Client: The target is the DUF294 nucleotidyltransferase-like domain-containing protein from Vibrio parahaemolyticus: MIEKISKCNSLESLSLLVKERQAVFEAMIESHLPANVIGQVLMMIYDAFTCRLIKLAERNVGLPPCNYAWFAAGSHARGEVHLGSDQDNALVLDDSATESDRIYFRHFAMYICKGLAECGYPLCNGHFMAATPKWNQPLFIWKQLYRKWANNPEYNMLLNLNVFLEVRFISGDRSLFDELNSERERCTKNNP

The starting nanobody, numbered sequentially along its chain, is: EVQLLESGGGEVQPGGSLRLSCAASGFTFSDYHMSWYRQAPGKQREWVSYISKIGFTIYAESVKGRFTISRDNAKNTLYLQMSSLRAEDTAVYYCAKTKNPAAPGPRRPSILVWGQGTLVTVKP

The predicted pose of the binder on its target:
């Protein structure tokens, strides 16, 4: 299945693989596979759809103008994915990103998030997606967000921290993501 | 043969408007990202605007809010609607076929083909 996803050249062909994902899930249940193994397989499928949609966005919107990383949050970061799971994702941009670059990444993220919805990963009702401007930010802003959430335990900060407490790299600049993740770990270890 | 033919240039007063057109032939227009560039006398050619094959648009800061790029894939035509024109907009304007994939914006995408240009003069 993952190899088929990597070869799709359109949203239409990619969305047809939703039925095959359903069949793979049902076969794993019938084989009595452990829940953690099923979650790992569904996570790999989600990542394959995401990576392919990134390639389609590059073809249809244009190449990313600076370094970035696409990462998962919430249940997708924890490998707790099921067939009805919505999407939780975000973008971190290089600090050199210009205003024009940020406009590009808003449309880039919208293309991918809408594509994921067409592939059976519903839009997040809480708007915890890369298409939401708050979750599509340069690295220095992400560092400020984690510091703010960790140092200010009001209700709204705890809601945001709960979603982004665990994150997982999917695509892009690994070193950029690792800097974000190091700040997250630093901030959360100080506030267990 | 790939051809890009700009038209619609001319003289205009400050605050005026012009609409540039670029007729494309010799390739599948709908498969390519397109751009406008301009070159003022004595200056380097500079990026003005970009439109992706699916209609995503982006603008140089100096023209944002005043210029609108659009495309009509059925007519194989790229447009630049210019309004609130200023003296600094005086330049030769070029239509460009952009390599696919290419990054939008002022960063140098590989330009495959240039048009011959159309002169826009903003006079007092």
């Amino acid at each position: 299945m993952i190899e088929k996803i990597s070869k799709c050249n359109s949203l239409e062909s990619l969305s047809l693989l939703v039925k095959e994902r359903q069949a793979v899930f049902e076969a794993m249940i019938e084989s009595h596979l452990p829940a953690n193994v099923i979650g790992q397989v569904l996570m790999m499928i989600y990542d394959a759809f995401t990576c392919r949609l990134i390639k389609l966005a590059e073809r249809n919107v244009g190449l990313p103008p600076c370094n970035y990383a696409w990462f998962a949050a919430g249940s997708h970061a924890r490998g707790e994915v099921h067939l009805g799971s919505d999407q939780d994702n975000a973008l971190v941009l290089d600090d050199s990103a210009t205003e024009s670059d940020r406009i590009y990444f808003r449309h880039f993220a919208m293309y991918i998030c809408k594509g994921l919805a067409e592939c059976g990963y519903p839009l997040c009702n809480g708007h915890f997606m890369a298409a939401t401007p708050k979750w599509n930010q340069p690295l220095f802003i992400w560092k400020q967000l984690y510091r703010k959430w960790a140092n200010n335990p009001e209700y709204n900060m705890l809601l945001n921290l709960n979603v982004f407490l665990e994150v997982r790299f999917i695509s892009g600049d690994r070193s950029l993501f690792d800097e974000l993740n190091s700040e997250r770990e630093r901030c959360t270890k100080n506030n267990p | 043969e790939v051809q890009l033919l700009e038209s619609g240039g001319g003289e205009v007063q400050p605050g005026g408007s012009l609409r540039l057109s670029c007729a494309a032939s010799g390739f599948t227009f709908s498969d390519y990202h397109m751009s406008w560039y301009r070159q003022a006398p004595g200056k380097q050619r500079e990026w003005v605007s970009y439109i992706s094959k699916i209609g995503f648009t982006i603008y140089a800061e100096s023209v944002k809010g005043r210029f609108t790029i659009s495309r009509d894939n059925a007519k194989n035509t790229l447009y630049l609607q210019m309004s609130s024109l200023r003296a600094e907009d005086t330049a030769v304007y070029y239509c460009a076929k952009t390599k696919n994939p290419a990054a939008p914006g002022p960063r140098r995408p590989s330009i495959l083909v240039w048009g011959q240009g159309t002169l826009v003069t903003v006079k007092p």

Consultant: Every structure and binding outcome here is a prediction, with no experimental measurement behind it.

Client: Rate the binder's His33→Trp in CDR1 with Tyr50→Val in CDR2: helps, hurts, or neutral? The start has no reliable pose to show what either touches.

Consultant: Hurts, by prediction. The variant has no dependable pose either, so contacts cannot say why. The start remains the current lead.

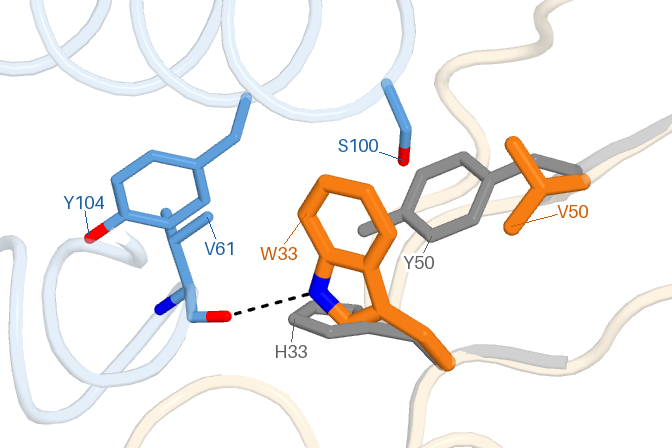
His33→Trp and Tyr50→Val near target Val61, Ser100 and Tyr104, with the old binder overlaid on the new pose, old side chains gray, new ones orange and target residues blue. These views use one predicted model apiece and draw its polar contacts as dashes; the text counts only contacts that most of the models share.

Client: Evaluate Phe56→Trp in CDR2, also without known contacts: better binder, worse binder, or equivalent?

Consultant: A worse predicted binder. With the larger ring the pose is still uncertain, leaving the loss unexplained.

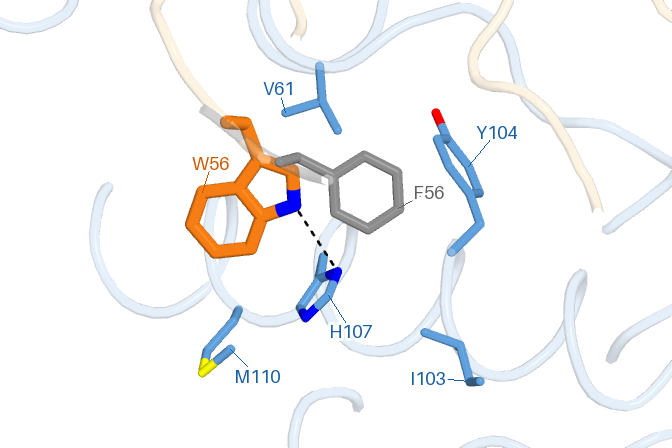
Phe56→Trp near target Val61, Tyr104 and His107.

Client: Judge Ile58→Leu in CDR2, whose contacts are likewise unknown: does binding drop?

Consultant: No, predicted binding climbs, making this the current lead. A credible pose appears, with Leu58 against target Ser100 and Ile103. Moving the branch away from the backbone probably fits this helix better.

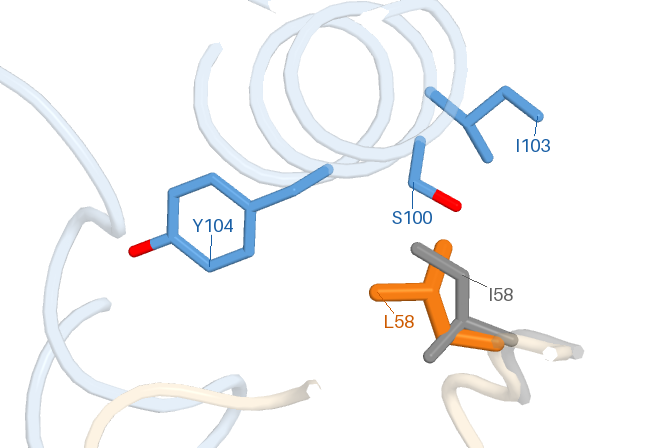
Ile58→Leu near target Ser100, Ile103 and Tyr104.

Client: Rate Asn100→Val in CDR3, where the asparagine just grazes target Arg59.

Consultant: It hurts predicted binding badly, and the pose becomes unreliable. So slight a contact hardly explains that; valine may distort the loop.

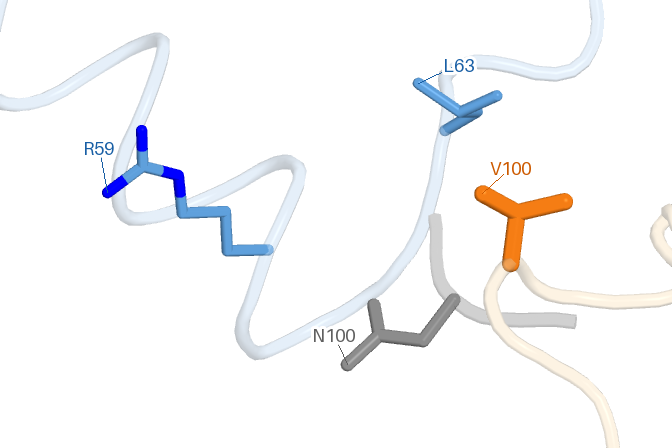
Asn100→Val near target Arg59 and Leu63.

Client: Evaluate Pro101→Glu in CDR3. The proline rests on target Leu63.

Consultant: A better binder in the model, and now the current lead. Glu101 keeps that contact, while binder Ala103 gains one with target Pro65. Removing proline's constraint may let the loop settle.

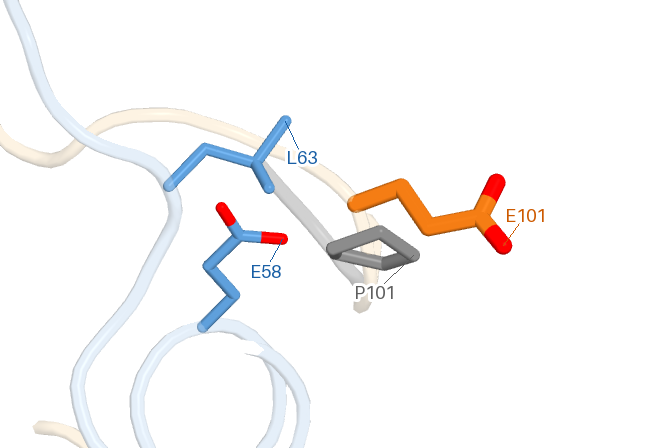
Pro101→Glu near target Glu58 and Leu63.

Client: Judge Lys53→Leu in CDR2, where the lysine lies against target Asn60: does binding drop?

Consultant: No, it is predicted to hold steady, so the current lead stays. Leucine still meets target Asn60, suggesting the charge is dispensable. Binder His33 picks up target Gly62, while binder Leu58 loses target Ser100.

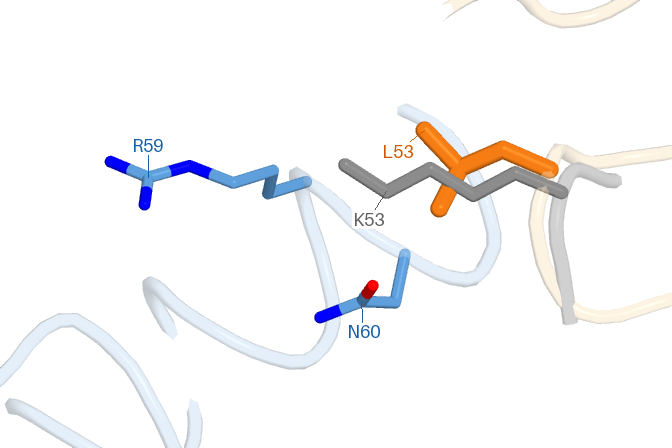
Lys53→Leu near target Arg59 and Asn60.

Client: Rate that same Lys53→Leu together with Ala103→Val. The CDR3 alanine touches target Leu63 and Pro65.

Consultant: The pair hurts greatly, as modelled. Leu53 keeps target Asn60, but Val103 shifts to target Gly62 and Tyr104. Binder Ala102 loses its backbone hydrogen bond to target Leu63, and binder Leu58 and Pro104 lose packing. Since Lys53→Leu alone is neutral, valine is the likely cause.

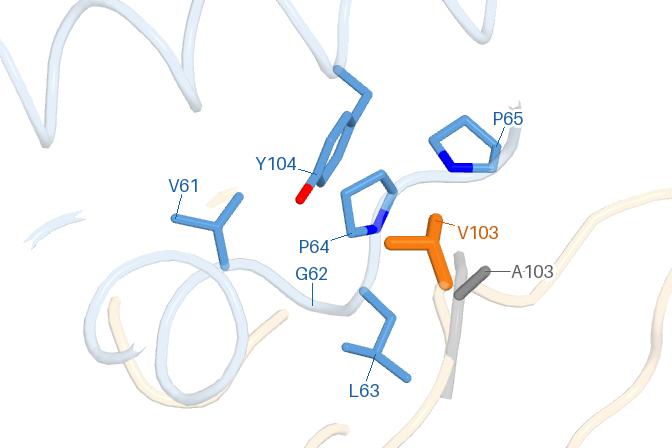
Ala103→Val near target Gly62, Leu63, Pro65 and Tyr104.

Client: Evaluate His33→Pro with Ser52→Asn. His33 hydrogen-bonds to target Arg59's backbone and touches target Asn60; Ser52, in CDR2, bonds to that asparagine's backbone and touches target Val61.

Consultant: A far worse predicted binder, with no trustworthy pose. Proline cannot supply histidine's hydrogen bond, and asparagine may be too long to replace serine, but this trial cannot separate them.

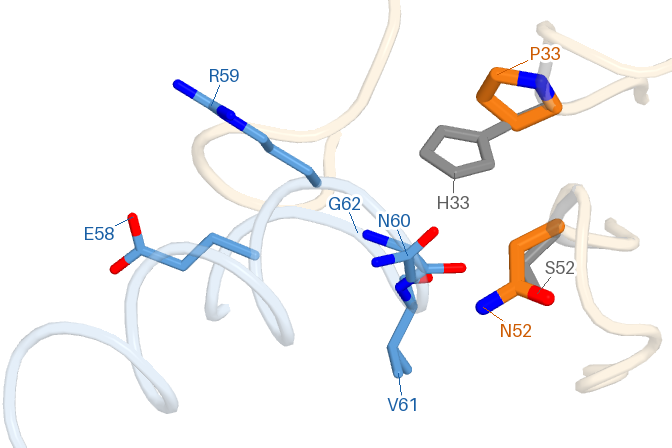
His33→Pro and Ser52→Asn overlaid on the earlier pose, near target Arg59, Asn60 and Val61.

Client: Judge Ala103→Val alone, replacing the alanine against target Leu63 and Pro65: does binding drop?

Consultant: Yes, predicted binding drops steeply. Val103 meets target Gly62 and Tyr104 and takes over the backbone bond to target Leu63 from binder Ala102. Binder Leu58 loses target Ser100, and binder Pro104 loses target Gly62. Valine alone suffices, probably because its bulk displaces the loop.

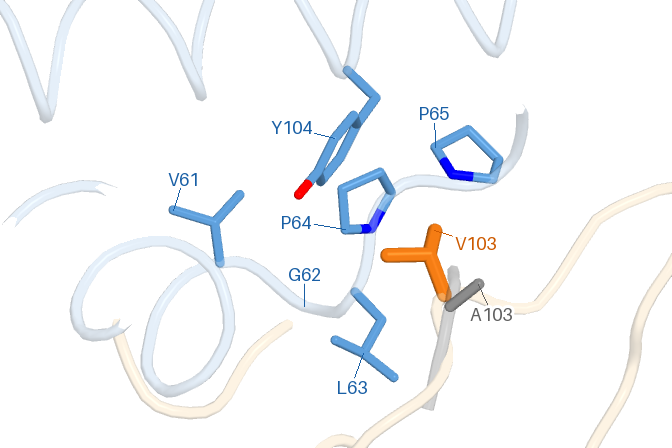
Ala103→Val near target Gly62, Leu63, Pro65 and Tyr104.

Client: Rate His33→Thr, changing the residue that bonds to target Arg59 and leans on target Asn60.

Consultant: It hurts severely in the prediction, leaving no reliable pose. Threonine is polar too, but probably too short to reach the target backbone.

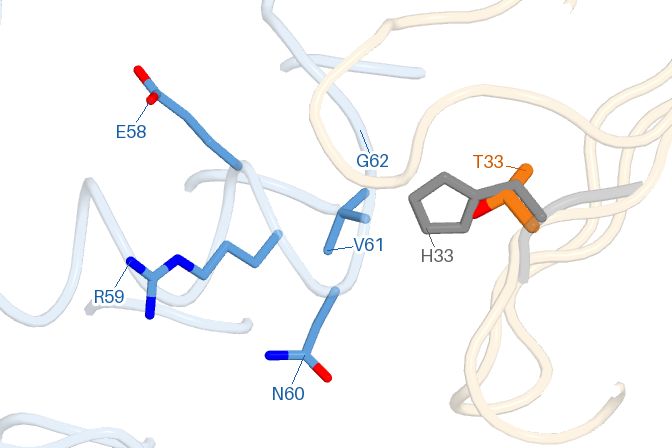
His33→Thr near target Arg59 and Asn60.

Client: Evaluate Leu58→Thr, where the leucine sits against target Ser100 and Ile103.

Consultant: A much worse binder, as computed. Thr58 hydrogen-bonds to target Ser100 but gives up the packing, and binder Ala103 loses target Pro65. A polar bond apparently cannot replace leucine's nonpolar fit.

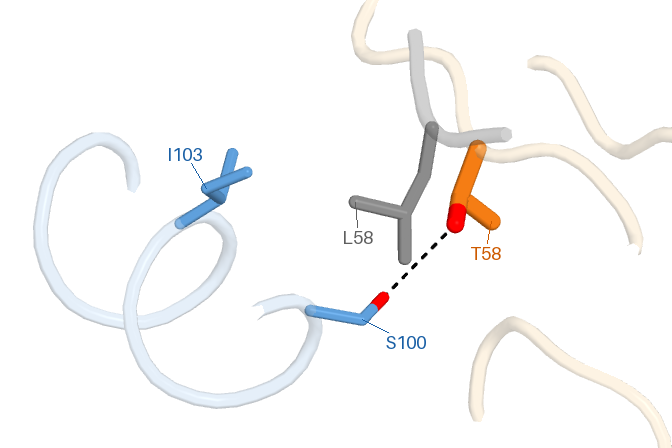
Leu58→Thr near target Ser100 and Ile103.

Client: Judge His33→Ile with Lys53→Tyr: does binding drop? Both old residues touch target Asn60, and the histidine bonds to target Arg59.

Consultant: Yes, modelled binding plunges and the pose becomes doubtful. Isoleucine's side chain cannot hydrogen-bond, which fits the other His33 replacements, though tyrosine may contribute.

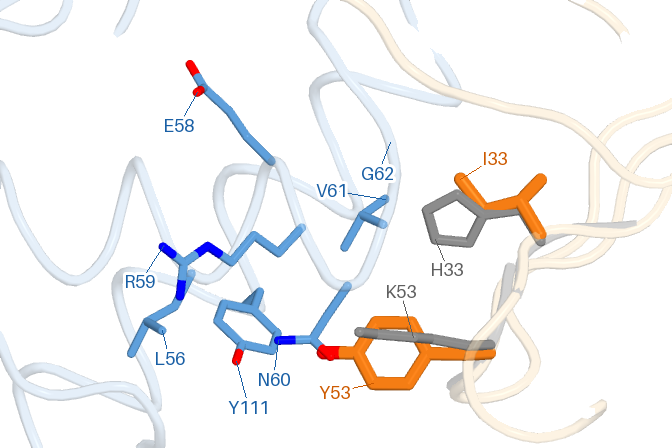
His33→Ile and Lys53→Tyr overlaid on the earlier pose, near target Arg59, Asn60 and Tyr111.

Client: Rate Leu58→His, again at the contact with target Ser100 and Ile103.

Consultant: It is predicted to hurt greatly, and no dependable pose remains. A flat, polar ring probably fits this patch poorly. Even isoleucine trails leucine, so shape seems to matter alongside hydrophobicity.

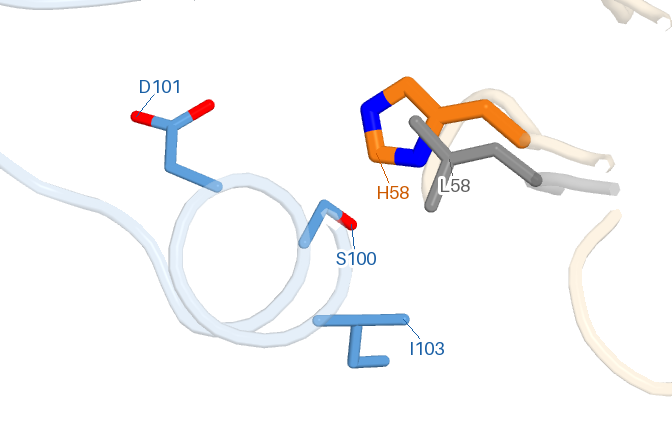
Leu58→His near target Ser100, Asp101 and Ile103.

Client: Evaluate Ala102→Ile in CDR3. The alanine's backbone hydrogen-bonds to that of target Leu63.

Consultant: A far worse binder, by prediction. Ile102 presses against that leucine without the bond, and binder Pro104 loses target Gly62 and Tyr104. The larger side chain may pry the backbones apart.

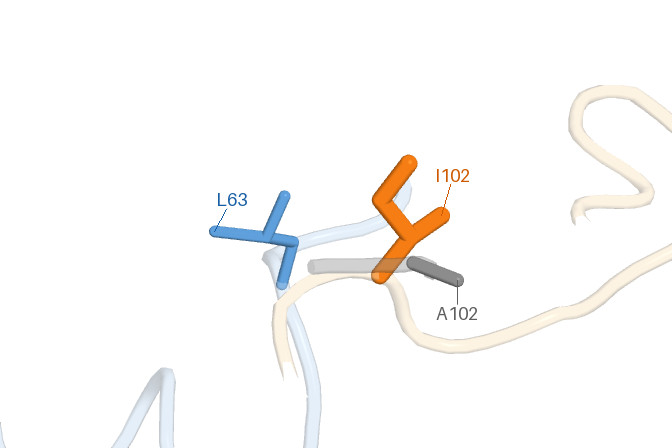
Ala102→Ile near target Leu63.

Client: Judge Thr98→Leu with Asn100→Glu, both in CDR3: does binding drop? Thr98 has no consistent target contact, and Asn100 only brushes target Glu58 and Arg59.

Consultant: No, predicted binding climbs, and this becomes the current lead. Neither new residue steadily touches the target. Binder Arg108 gains a hydrogen bond to target Pro64's backbone, while binder Ala103 loses target Pro65. The loop may be reshaped, but neither mutation can take the credit alone.

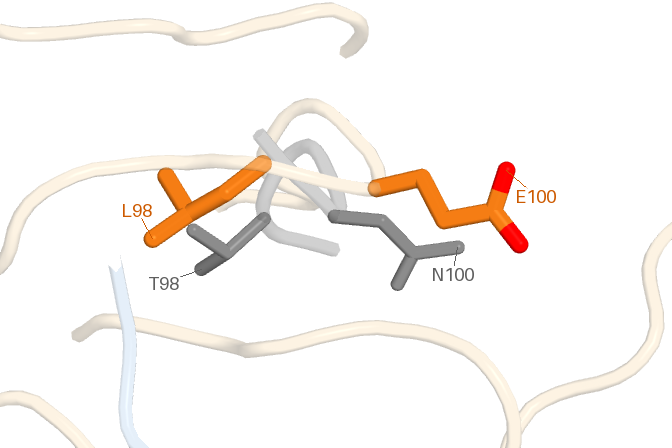
Thr98→Leu and Asn100→Glu, with no target residue close enough to draw.

Client: Rate Ala102→Asp with Ile111→Val in CDR3. Ala102 has its backbone bond to target Leu63; Ile111 makes no lasting contact.

Consultant: Together they hurt predicted binding badly. Asp102 keeps the bond, and Val111 still lacks steady contact. Binder Arg107 trades its hydrogen bonds with target Ser96 for bonding and packing at target Pro65, and binder Arg108 loses target Pro64. The new charge might divert these arginines, though neither mutation is isolated.

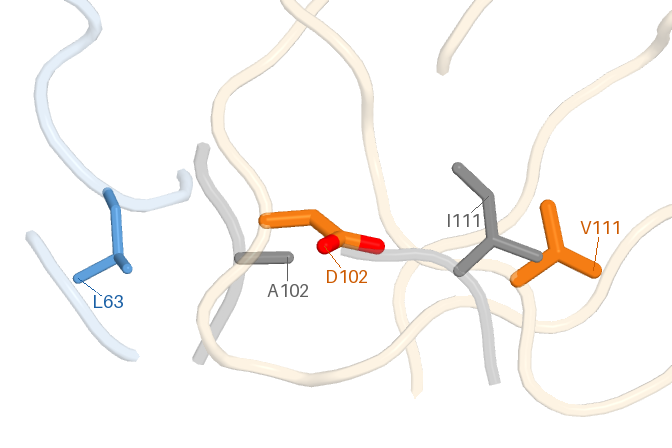
Ala102→Asp and Ile111→Val, shown with target Leu63.

Client: Evaluate Ile54→Leu in CDR2, where the isoleucine contacts target Asn60 and Tyr111.

Consultant: A worse binder in the model. Leu54 keeps the asparagine but misses the tyrosine, and binder Leu58 loses target Ser100. Isoleucine's branching seems better suited to spanning both partners.

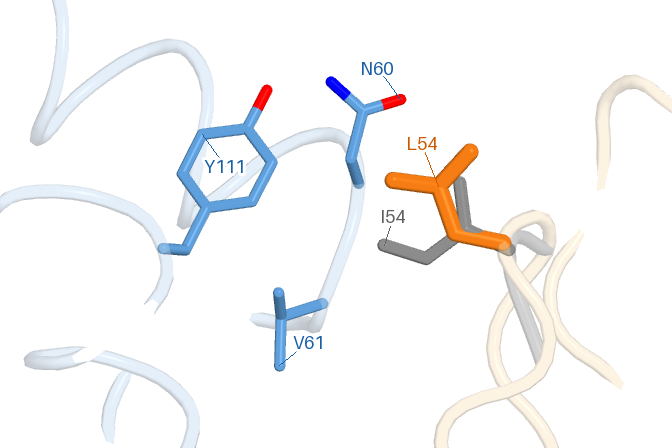
Ile54→Leu near target Asn60, Val61 and Tyr111.

Client: Judge Lys53→Trp with Pro104→Tyr: does binding drop? Lys53 touches target Asn60, and CDR3's Pro104 rests on the target's Tyr104.

Consultant: Yes, it is expected to drop sharply, and the pose becomes uncertain. Either large ring could crowd the interface, or losing proline could loosen the loop; the cause is unresolved.

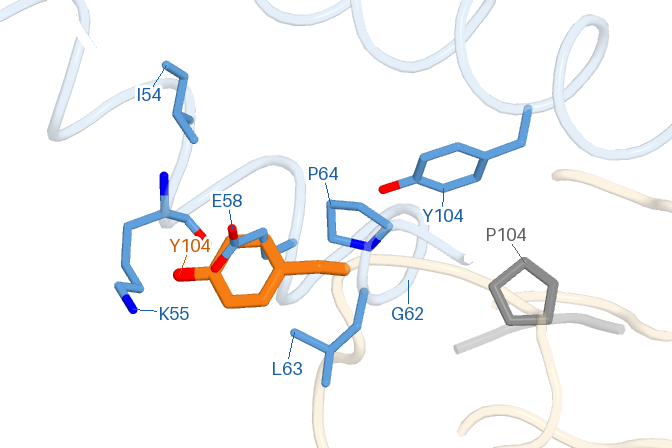
Binder Pro104→Tyr overlaid on the earlier pose, near target Gly62, Leu63 and Tyr104.

Client: Which design ranks best overall?

Consultant: The one carrying Ile58→Leu, Thr98→Leu, Asn100→Glu and Pro101→Glu, predicted to bind far better than the start, with a confidently modelled interface: EVQLLESGGGEVQPGGSLRLSCAASGFTFSDYHMSWYRQAPGKQREWVSYISKIGFTLYAESVKGRFTISRDNAKNTLYLQMSSLRAEDTAVYYCAKLKEEAAPGPRRPSILVWGQGTLVTVKP

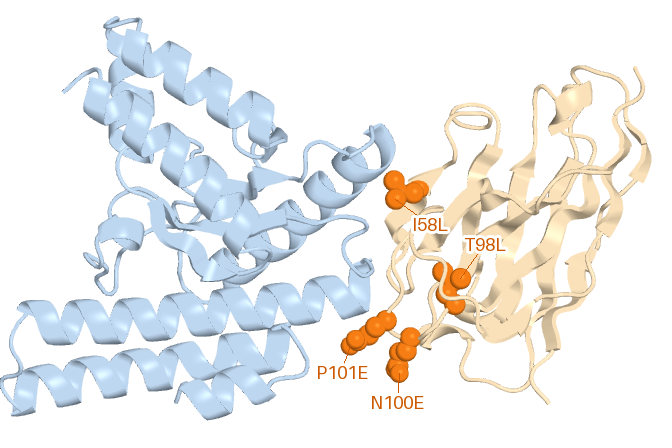
The whole final complex, target pale blue and binder pale orange, with side chains that differ from the start as orange spheres.

Client: What does this target want from a binder?

Consultant: The predictions favor hydrogen bonds to the target backbone from Arg59 to Pro64, where a helix gives way to a loop. Binder His33, Tyr50, Ser52 and Arg108 supply them through side chains, and Ala102 through its backbone. Binder Arg107 adds bonds to target Ser96 and a salt bridge with target Asp101.

They also favor well-shaped nonpolar side chains on the helices: binder Leu58 on target Ser100 and Ile103, Ile54 on target Tyr111, Phe56 among target Val61, Tyr104 and His107, and Pro104 on target Tyr104. CDR3 fares best with Glu101, small alanines at 102 and 103, and Leu98 paired with Glu100, while binder position 53 accepts lysine or leucine.

In the binder, they argue against replacing His33, putting polar residues at 58 or valine at 100, and adding bulk at 56, 102 or 103.